The target is a lectin from Triparma.

Target sequence: MAFDPALIELKWENHSENDEGDFDSYRTSIITYNSKEIWRHSTSSHSNIGGAWGSEHTAVLSADKKLVLLTVVAVSGDVSTGRVTTAQDTKTINIEKLTLAN

Starting nanobody binder, numbered sequentially along the chain: EVQLVESGGGLVRAGGSLRLSCAASLRSPDLKIYAFGWFRQDPGKEREFVAAIWLMFGSKSYPDSVKGRFTISKDNARNAVYLQMNNLKPEDTAVYYCAVLVLNERTGESETYWGQGTQVTVSS

Folding the sequences together gives this model.
Amino acid sequence: MAFDPALIELKWENHSENDEGDFDSYRTSIITYNSKEIWRHSTSSHSNIGGAWGSEHTAVLSADKKLVLLTVVAVSGDVSTGRVTTAQDTKTINIEKLTLAN
Amino acid sequence: EVQLVESGGGLVRAGGSLRLSCAASLRSPDLKIYAFGWFRQDPGKEREFVAAIWLMFGSKSYPDSVKGRFTISKDNARNAVYLQMNNLKPEDTAVYYCAVLVLNERTGESETYWGQGTQVTVSS
């Protein structure tokens, strides 16, 4: 069965909640092939009272739609203390291979 | 490495409004702003958190004492942050400080830079 890049779609969803000074944020990226989900990635973050921690991500399809480049950035910090730390990880996911396995 | 210019304080009657401004100048391309904050301080007391905005997450946070009355916002083009203060009360009288949390992405070192403070006085 030949891979048809026209059947690949990348979608993302964002959701946030604010409860008594706590702020939660969620992001999910979803790839479908022929309307069937074949891959997803979710990240979340939390912030309150000058501080925050969690992660965000971006997902970018290659031009031929055979790969996705996933970048995840984690952040933890607090404005009052002057501390922030970050970490970033980037990896490539073979979308064509996932499609063929299903 | 970071310079802050604050403005907008003053004397206002209870129920009134003020808008504080703070502009940050970054002296190195290695520096990145992660958050802006506003804090306030009465003489002889510790600083009190008033508002923060986190740039990566887009989140804004406030303590209950100002929630619904104060709004933090940003202008990315100017590296500026604002505090809109509505329905002011005498209890809001304090020196207000802008804070900018900065990471040097080359060295991994972080620091909060503080403004010199602007007086807000709310009369009965």

All structures and binding effects described here were predicted by computation, not measured.

## Mutant 1: position 57

Mutating the binder's phenylalanine 57 to aspartate made the modelled interaction much weaker. This CDR2 ring had lain across the target's strands, against Ser45, Ala52, Gly54, Ser55, Glu56 and Val75. The mutant could not be placed reliably, probably because aspartate gave up that broad nonpolar contact and brought a negative charge near Glu56.

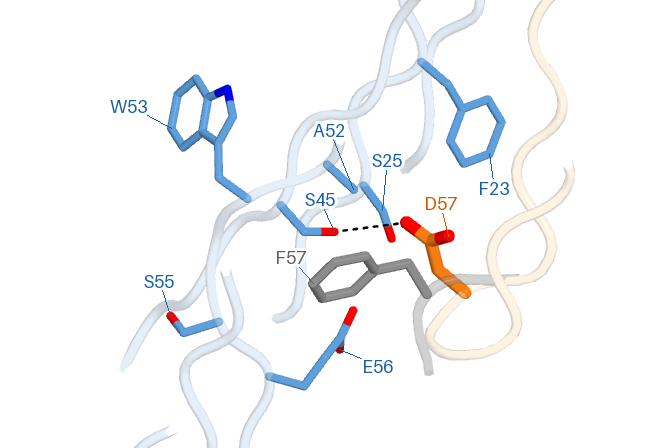
Phenylalanine 57 to aspartate near the target's Ser45, Ala52 and Glu56, with the old side chain gray, the new one orange and target residues blue. In every panel, a dashed line is a polar contact in that particular model; only those that persist from model to model count as bonds in the text.

## Mutant 2: position 61

With serine 61 to asparagine, in CDR2, the modelled interaction stayed about the same. Serine had touched the target's Asn48. Asparagine kept that contact, reached Ser47 and hydrogen-bonded to the Gly21 backbone, but these additions brought no clear benefit, and serine was retained.

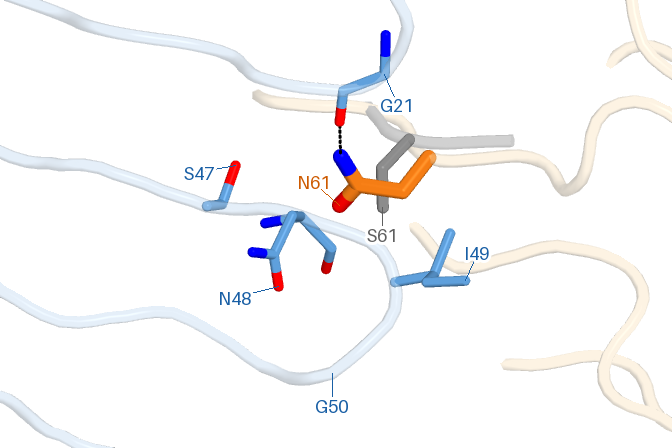
Serine 61 to asparagine, with the target's Gly21, Ser47 and Asn48.

## Mutant 3: position 111

Glutamate 111 to glutamine, in CDR3, left the modelled interaction essentially unchanged and was not kept. Both residues formed a backbone-to-backbone hydrogen bond with the target's Gly82, a contact that did not require the side chain's charge.

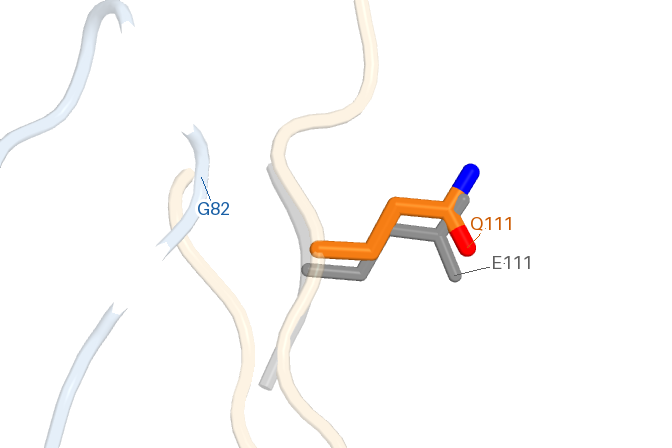
Glutamate 111 to glutamine, with the target's Gly82.

## Mutant 4: position 59

Changing serine 59 to threonine made little difference to the modelled interaction. Both hydroxyl-bearing residues rested against the target's Phe23 and hydrogen-bonded to Ser47. The extra methyl group seemed merely tolerated at this CDR2 site, so serine stayed.

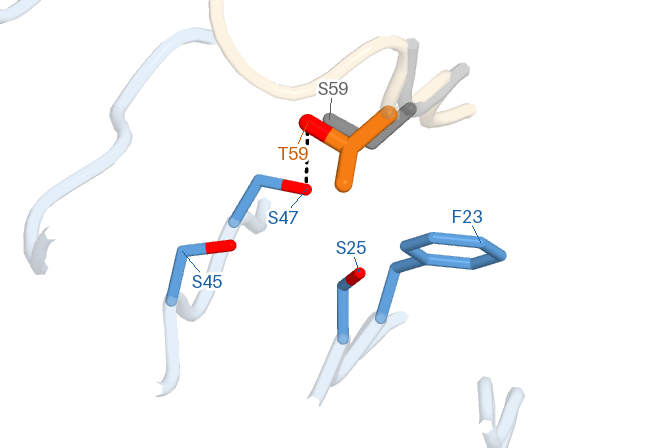
Serine 59 to threonine, with the target's Phe23 and Ser47.

## Mutant 5: position 34

Tyrosine 34 to isoleucine, in CDR1, weakened the modelled interaction. Tyrosine had covered the target's Val75, Val84 and Thr86, whereas the mutant's binding position was uncertain. Isoleucine is also hydrophobic, but it probably lacked the reach and flat face needed to span this patch.

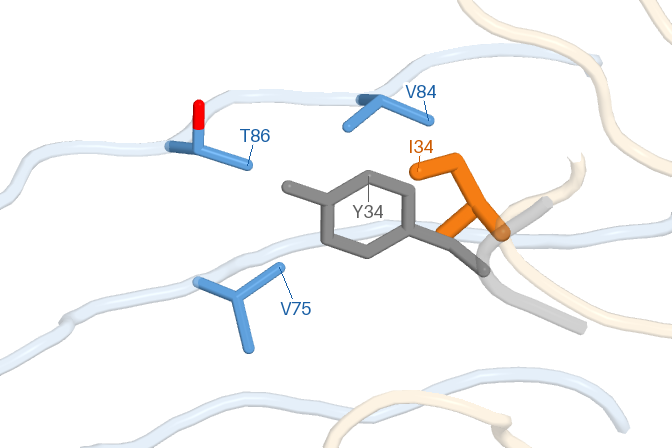
Tyrosine 34 to isoleucine, with the target's Val75, Val84 and Thr86.

## Mutant 6: position 103

After leucine 103 to methionine, in CDR3, the modelled interaction was about as strong as before. Either nonpolar side chain could lie against the target's Val84. The binder's Tyr34 lost contact with the target's Val75 at no evident cost, and the mutation was set aside.

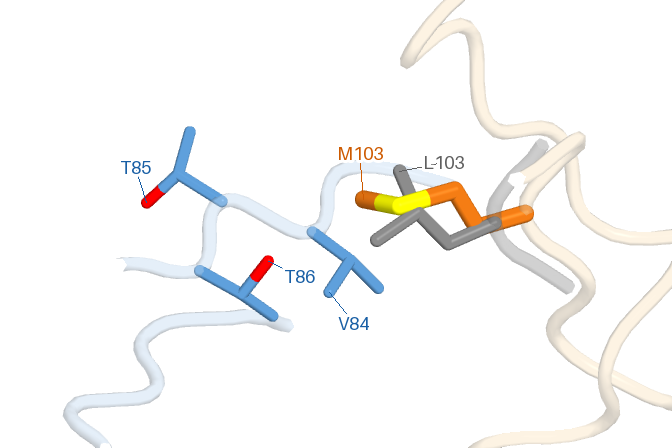
Leucine 103 to methionine, with the target's Val84 and Thr86.

## Mutant 7: position 110

Serine 110 to threonine left the modelled interaction far weaker. This CDR3 serine had hydrogen-bonded to the backbone of the target's Gly82 and Val84, and no dependable arrangement emerged for the mutant. Threonine retains the hydroxyl, so its added methyl may have crowded this close approach or turned the hydroxyl away.

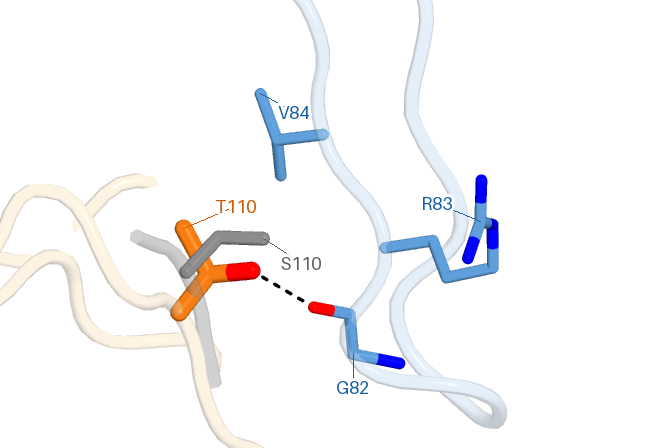
Serine 110 to threonine, with the target's Gly82, Arg83 and Val84.

## Mutant 8: position 61

The modelled interaction became weaker with serine 61 to arginine. Arginine gave up the target's Asn48, touched Gly21, Asp22 and Ser47, and hydrogen-bonded to the Gly21 backbone. Meanwhile, the binder's Phe49 lost contact with the target's Gly50. Asparagine had made a Gly21 bond without penalty, which suggested that arginine's bulk or charge was the difficulty.

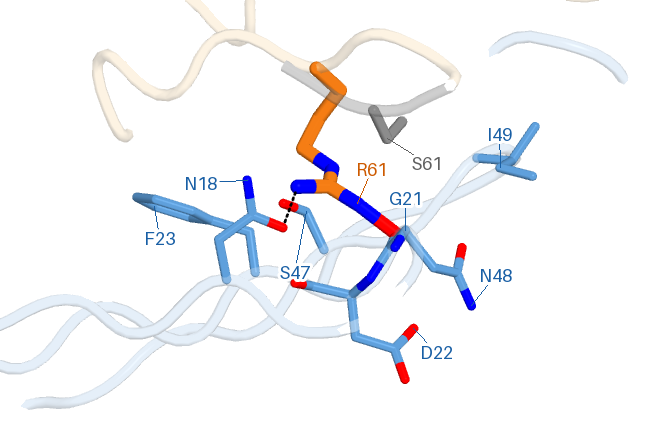
Serine 61 to arginine, with the target's Gly21, Asp22, Ser47 and Asn48.

## Mutant 9: position 57

Phenylalanine 57 to tyrosine sharply weakened the modelled interaction, leaving no trustworthy picture of the complex. The added hydroxyl may have found neither room nor a partner where phenylalanine had fitted against the target's Ser45, Ser55 and Glu56. Together with the aspartate result, this suggested a preference for a wholly nonpolar side chain.

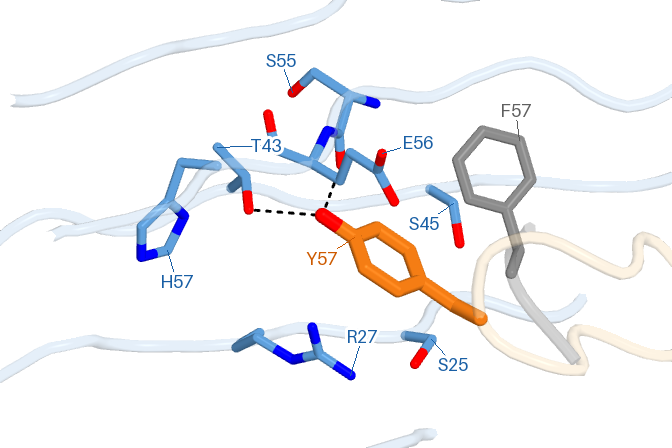
Phenylalanine 57 to tyrosine, with the target's Ser45, Ser55 and Glu56.

## Mutant 10: position 54

Tryptophan 54 to phenylalanine, in CDR2, gave a weaker modelled interaction. Tryptophan had spread over the target's Gly51, Ala52, Gly77, Asp78 and Val79, and the mutant's placement was unreliable. Glycine and alanine leave a strand's backbone exposed, and the smaller ring probably covered that flat surface less well.

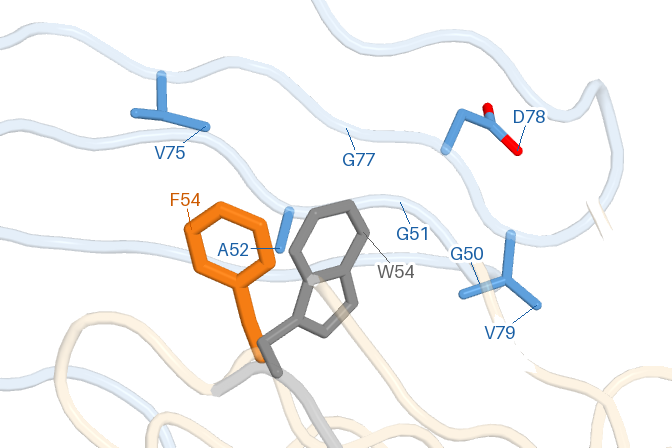
Tryptophan 54 to phenylalanine, with the target's Gly51, Ala52, Gly77, Asp78 and Val79.

## Mutant 11: position 112

Threonine 112 to arginine, in CDR3, strengthened the modelled interaction, and this mutant replaced the starting sequence as the best design so far. Threonine had hydrogen-bonded to the backbone of the target's Val79 and Gly82. Arginine bonded to the backbone of Val79 and Ser80 while lying against Gly82, its long, donor-rich side chain apparently suiting the loop's carbonyls.

The surroundings shifted too, so the gain may not have been purely local. The binder's Phe49 and Ala52 met the target's Val79, while its Trp54 left Val79 and bonded to the Gly50 backbone. The binder's Ser110 and Glu111 lost their bonds to Gly82.

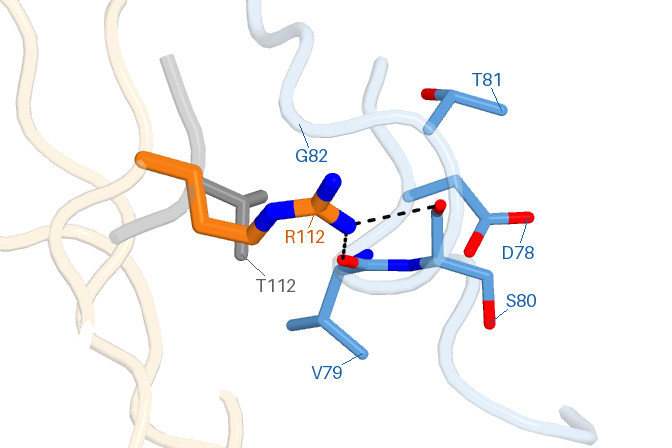
Threonine 112 to arginine, with the target's Val79, Ser80 and Gly82.

## Mutant 12: position 60

With lysine 60 to phenylalanine, the modelled interaction grew stronger, and the mutation joined Arg112 in the best design so far. This CDR2 lysine had made no lasting contact with the target. Phenylalanine settled against the target's Asn18 and Phe23, probably helping by burying an exposed aromatic surface.

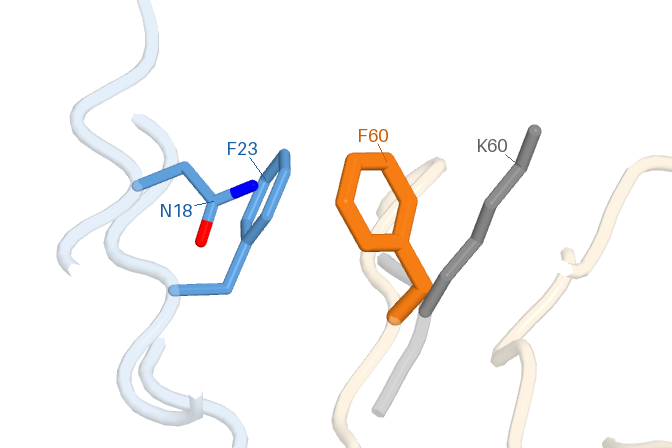
Lysine 60 to phenylalanine, with the target's Asn18 and Phe23.

## Mutant 13: position 58

Glycine 58 to arginine, in CDR2, made the modelled interaction stronger and was carried forward. Glycine had only grazed the target's Phe23, whereas arginine reached Asn14 and formed a salt bridge with Glu56. The binder's Phe57 also gained a backbone hydrogen bond to the target's Ser25. These gains apparently outweighed the nearby positive charge of the target's Arg27 and the loss of contact between the binder's Lys67 and the target's Glu20.

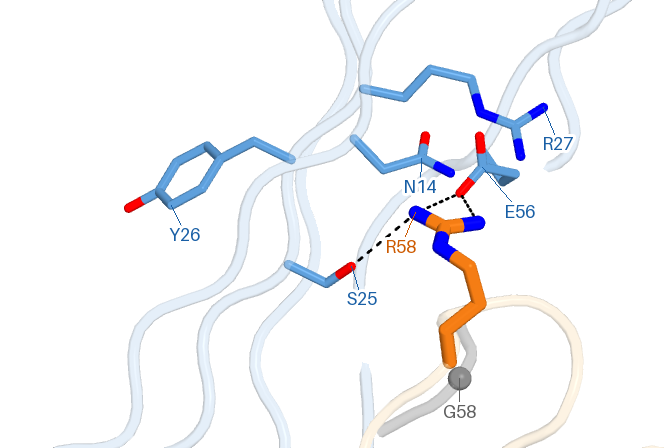
Glycine 58 to arginine, with the target's Asn14, Ser25, Arg27 and Glu56.

## Mutant 14: position 59

Serine 59 to asparagine produced a weaker modelled interaction than the best design so far. Asparagine kept serine's contacts with the target's Phe23 and Ser47 and added hydrogen bonds to Ser25 and Ser45. However, the binder's Arg58 lost its salt bridge to the target's Glu56, and its Trp54 lost contact with Val84. Unlike the compact threonine, the amide seemed to disturb more than it contributed.

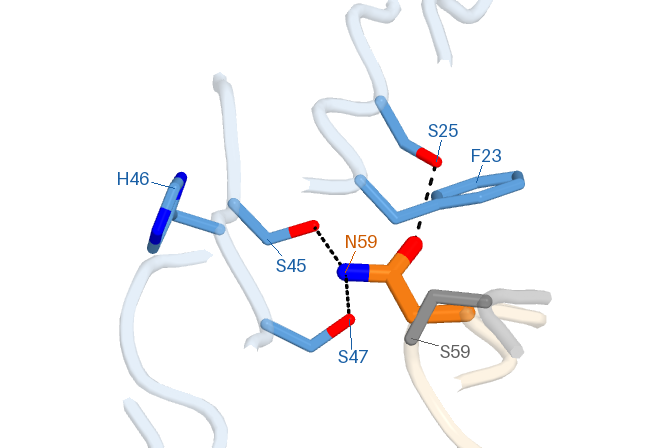
Serine 59 to asparagine, with the target's Phe23, Ser25, Ser45 and Ser47.

## Mutant 15: position 36

Phenylalanine 36 to tyrosine, in CDR1, had no appreciable effect on the modelled interaction and was not adopted. Both rings only brushed the target's Val79, so the hydroxyl presumably had little to engage or obstruct.

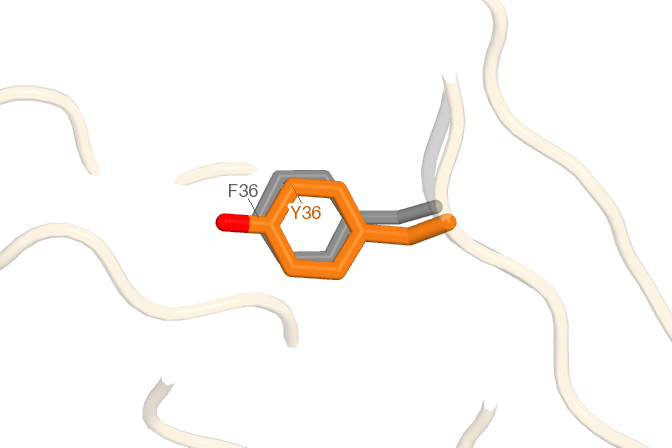
Phenylalanine 36 to tyrosine, with no target residue close enough to be drawn.

## Mutant 16: position 61

Serine 61 to threonine yielded a stronger modelled interaction and was kept. In the best design so far, serine had hydrogen-bonded to the backbone of the target's Gly50. Threonine bonded to the Ile49 backbone instead and nestled against Ser47 and Ile49, although the binder's Ala52 lost contact with the target's Val79. A compact hydroxyl-bearing residue with an extra methyl seemed to fit this loop better than asparagine or arginine, though those had been tested in the starting design.

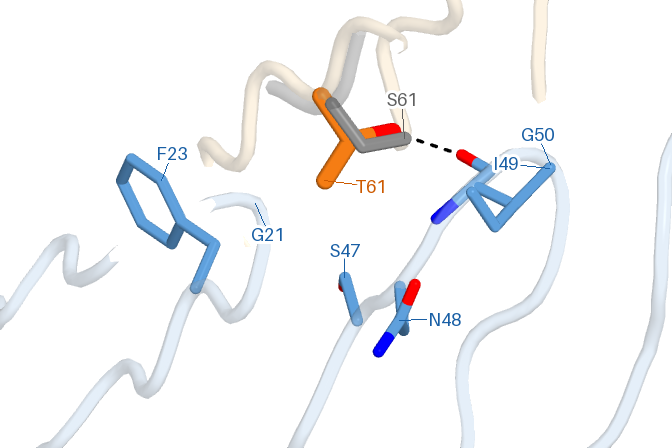
Serine 61 to threonine, with the target's Ser47, Ile49 and Gly50.

## The final design

The best design overall combined glycine 58 to arginine, lysine 60 to phenylalanine, serine 61 to threonine and threonine 112 to arginine. Its modelled interaction was much stronger than that of the starting design, and its interface was predicted with confidence.

Final sequence: EVQLVESGGGLVRAGGSLRLSCAASLRSPDLKIYAFGWFRQDPGKEREFVAAIWLMFRSFTYPDSVKGRFTISKDNARNAVYLQMNNLKPEDTAVYYCAVLVLNERTGESERYWGQGTQVTVSS

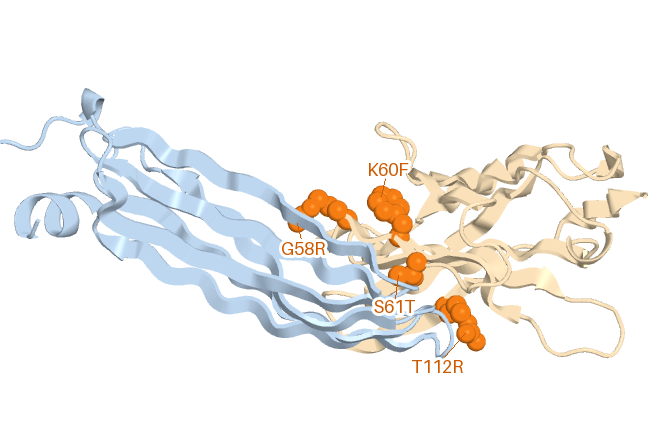
The whole final complex, with the target pale blue, the binder pale orange and the side chains that differ from the start as orange spheres.

## What this target wants from a binder

The predictions favored large aromatic side chains over the target's strands: the binder's Tyr34 on the valine-rich patch, and Trp54 and Phe57 on the glycine-rich surface. Met56, Leu101 and framework residues Phe39 and Phe49 supplied further nonpolar contact, though they were never varied.

Around this core, the predictions favored arginine at binder position 58 to pair with the target's Glu56, phenylalanine at 60 against its Phe23, threonine at 61 beside its Ile49, and arginine at 112 to bond with the backbone of its Val79 and Ser80. Small hydroxyl-bearing residues suited positions 59 and 110, with threonine tolerated at 59 but not at 110.

The changes to avoid, by these predictions, were smaller side chains at 34 or 54, polar groups at 57, branching at 110, asparagine at 59 and arginine at 61. Extra hydrogen bonds alone did not ensure stronger predicted binding, particularly when established contacts were lost in exchange.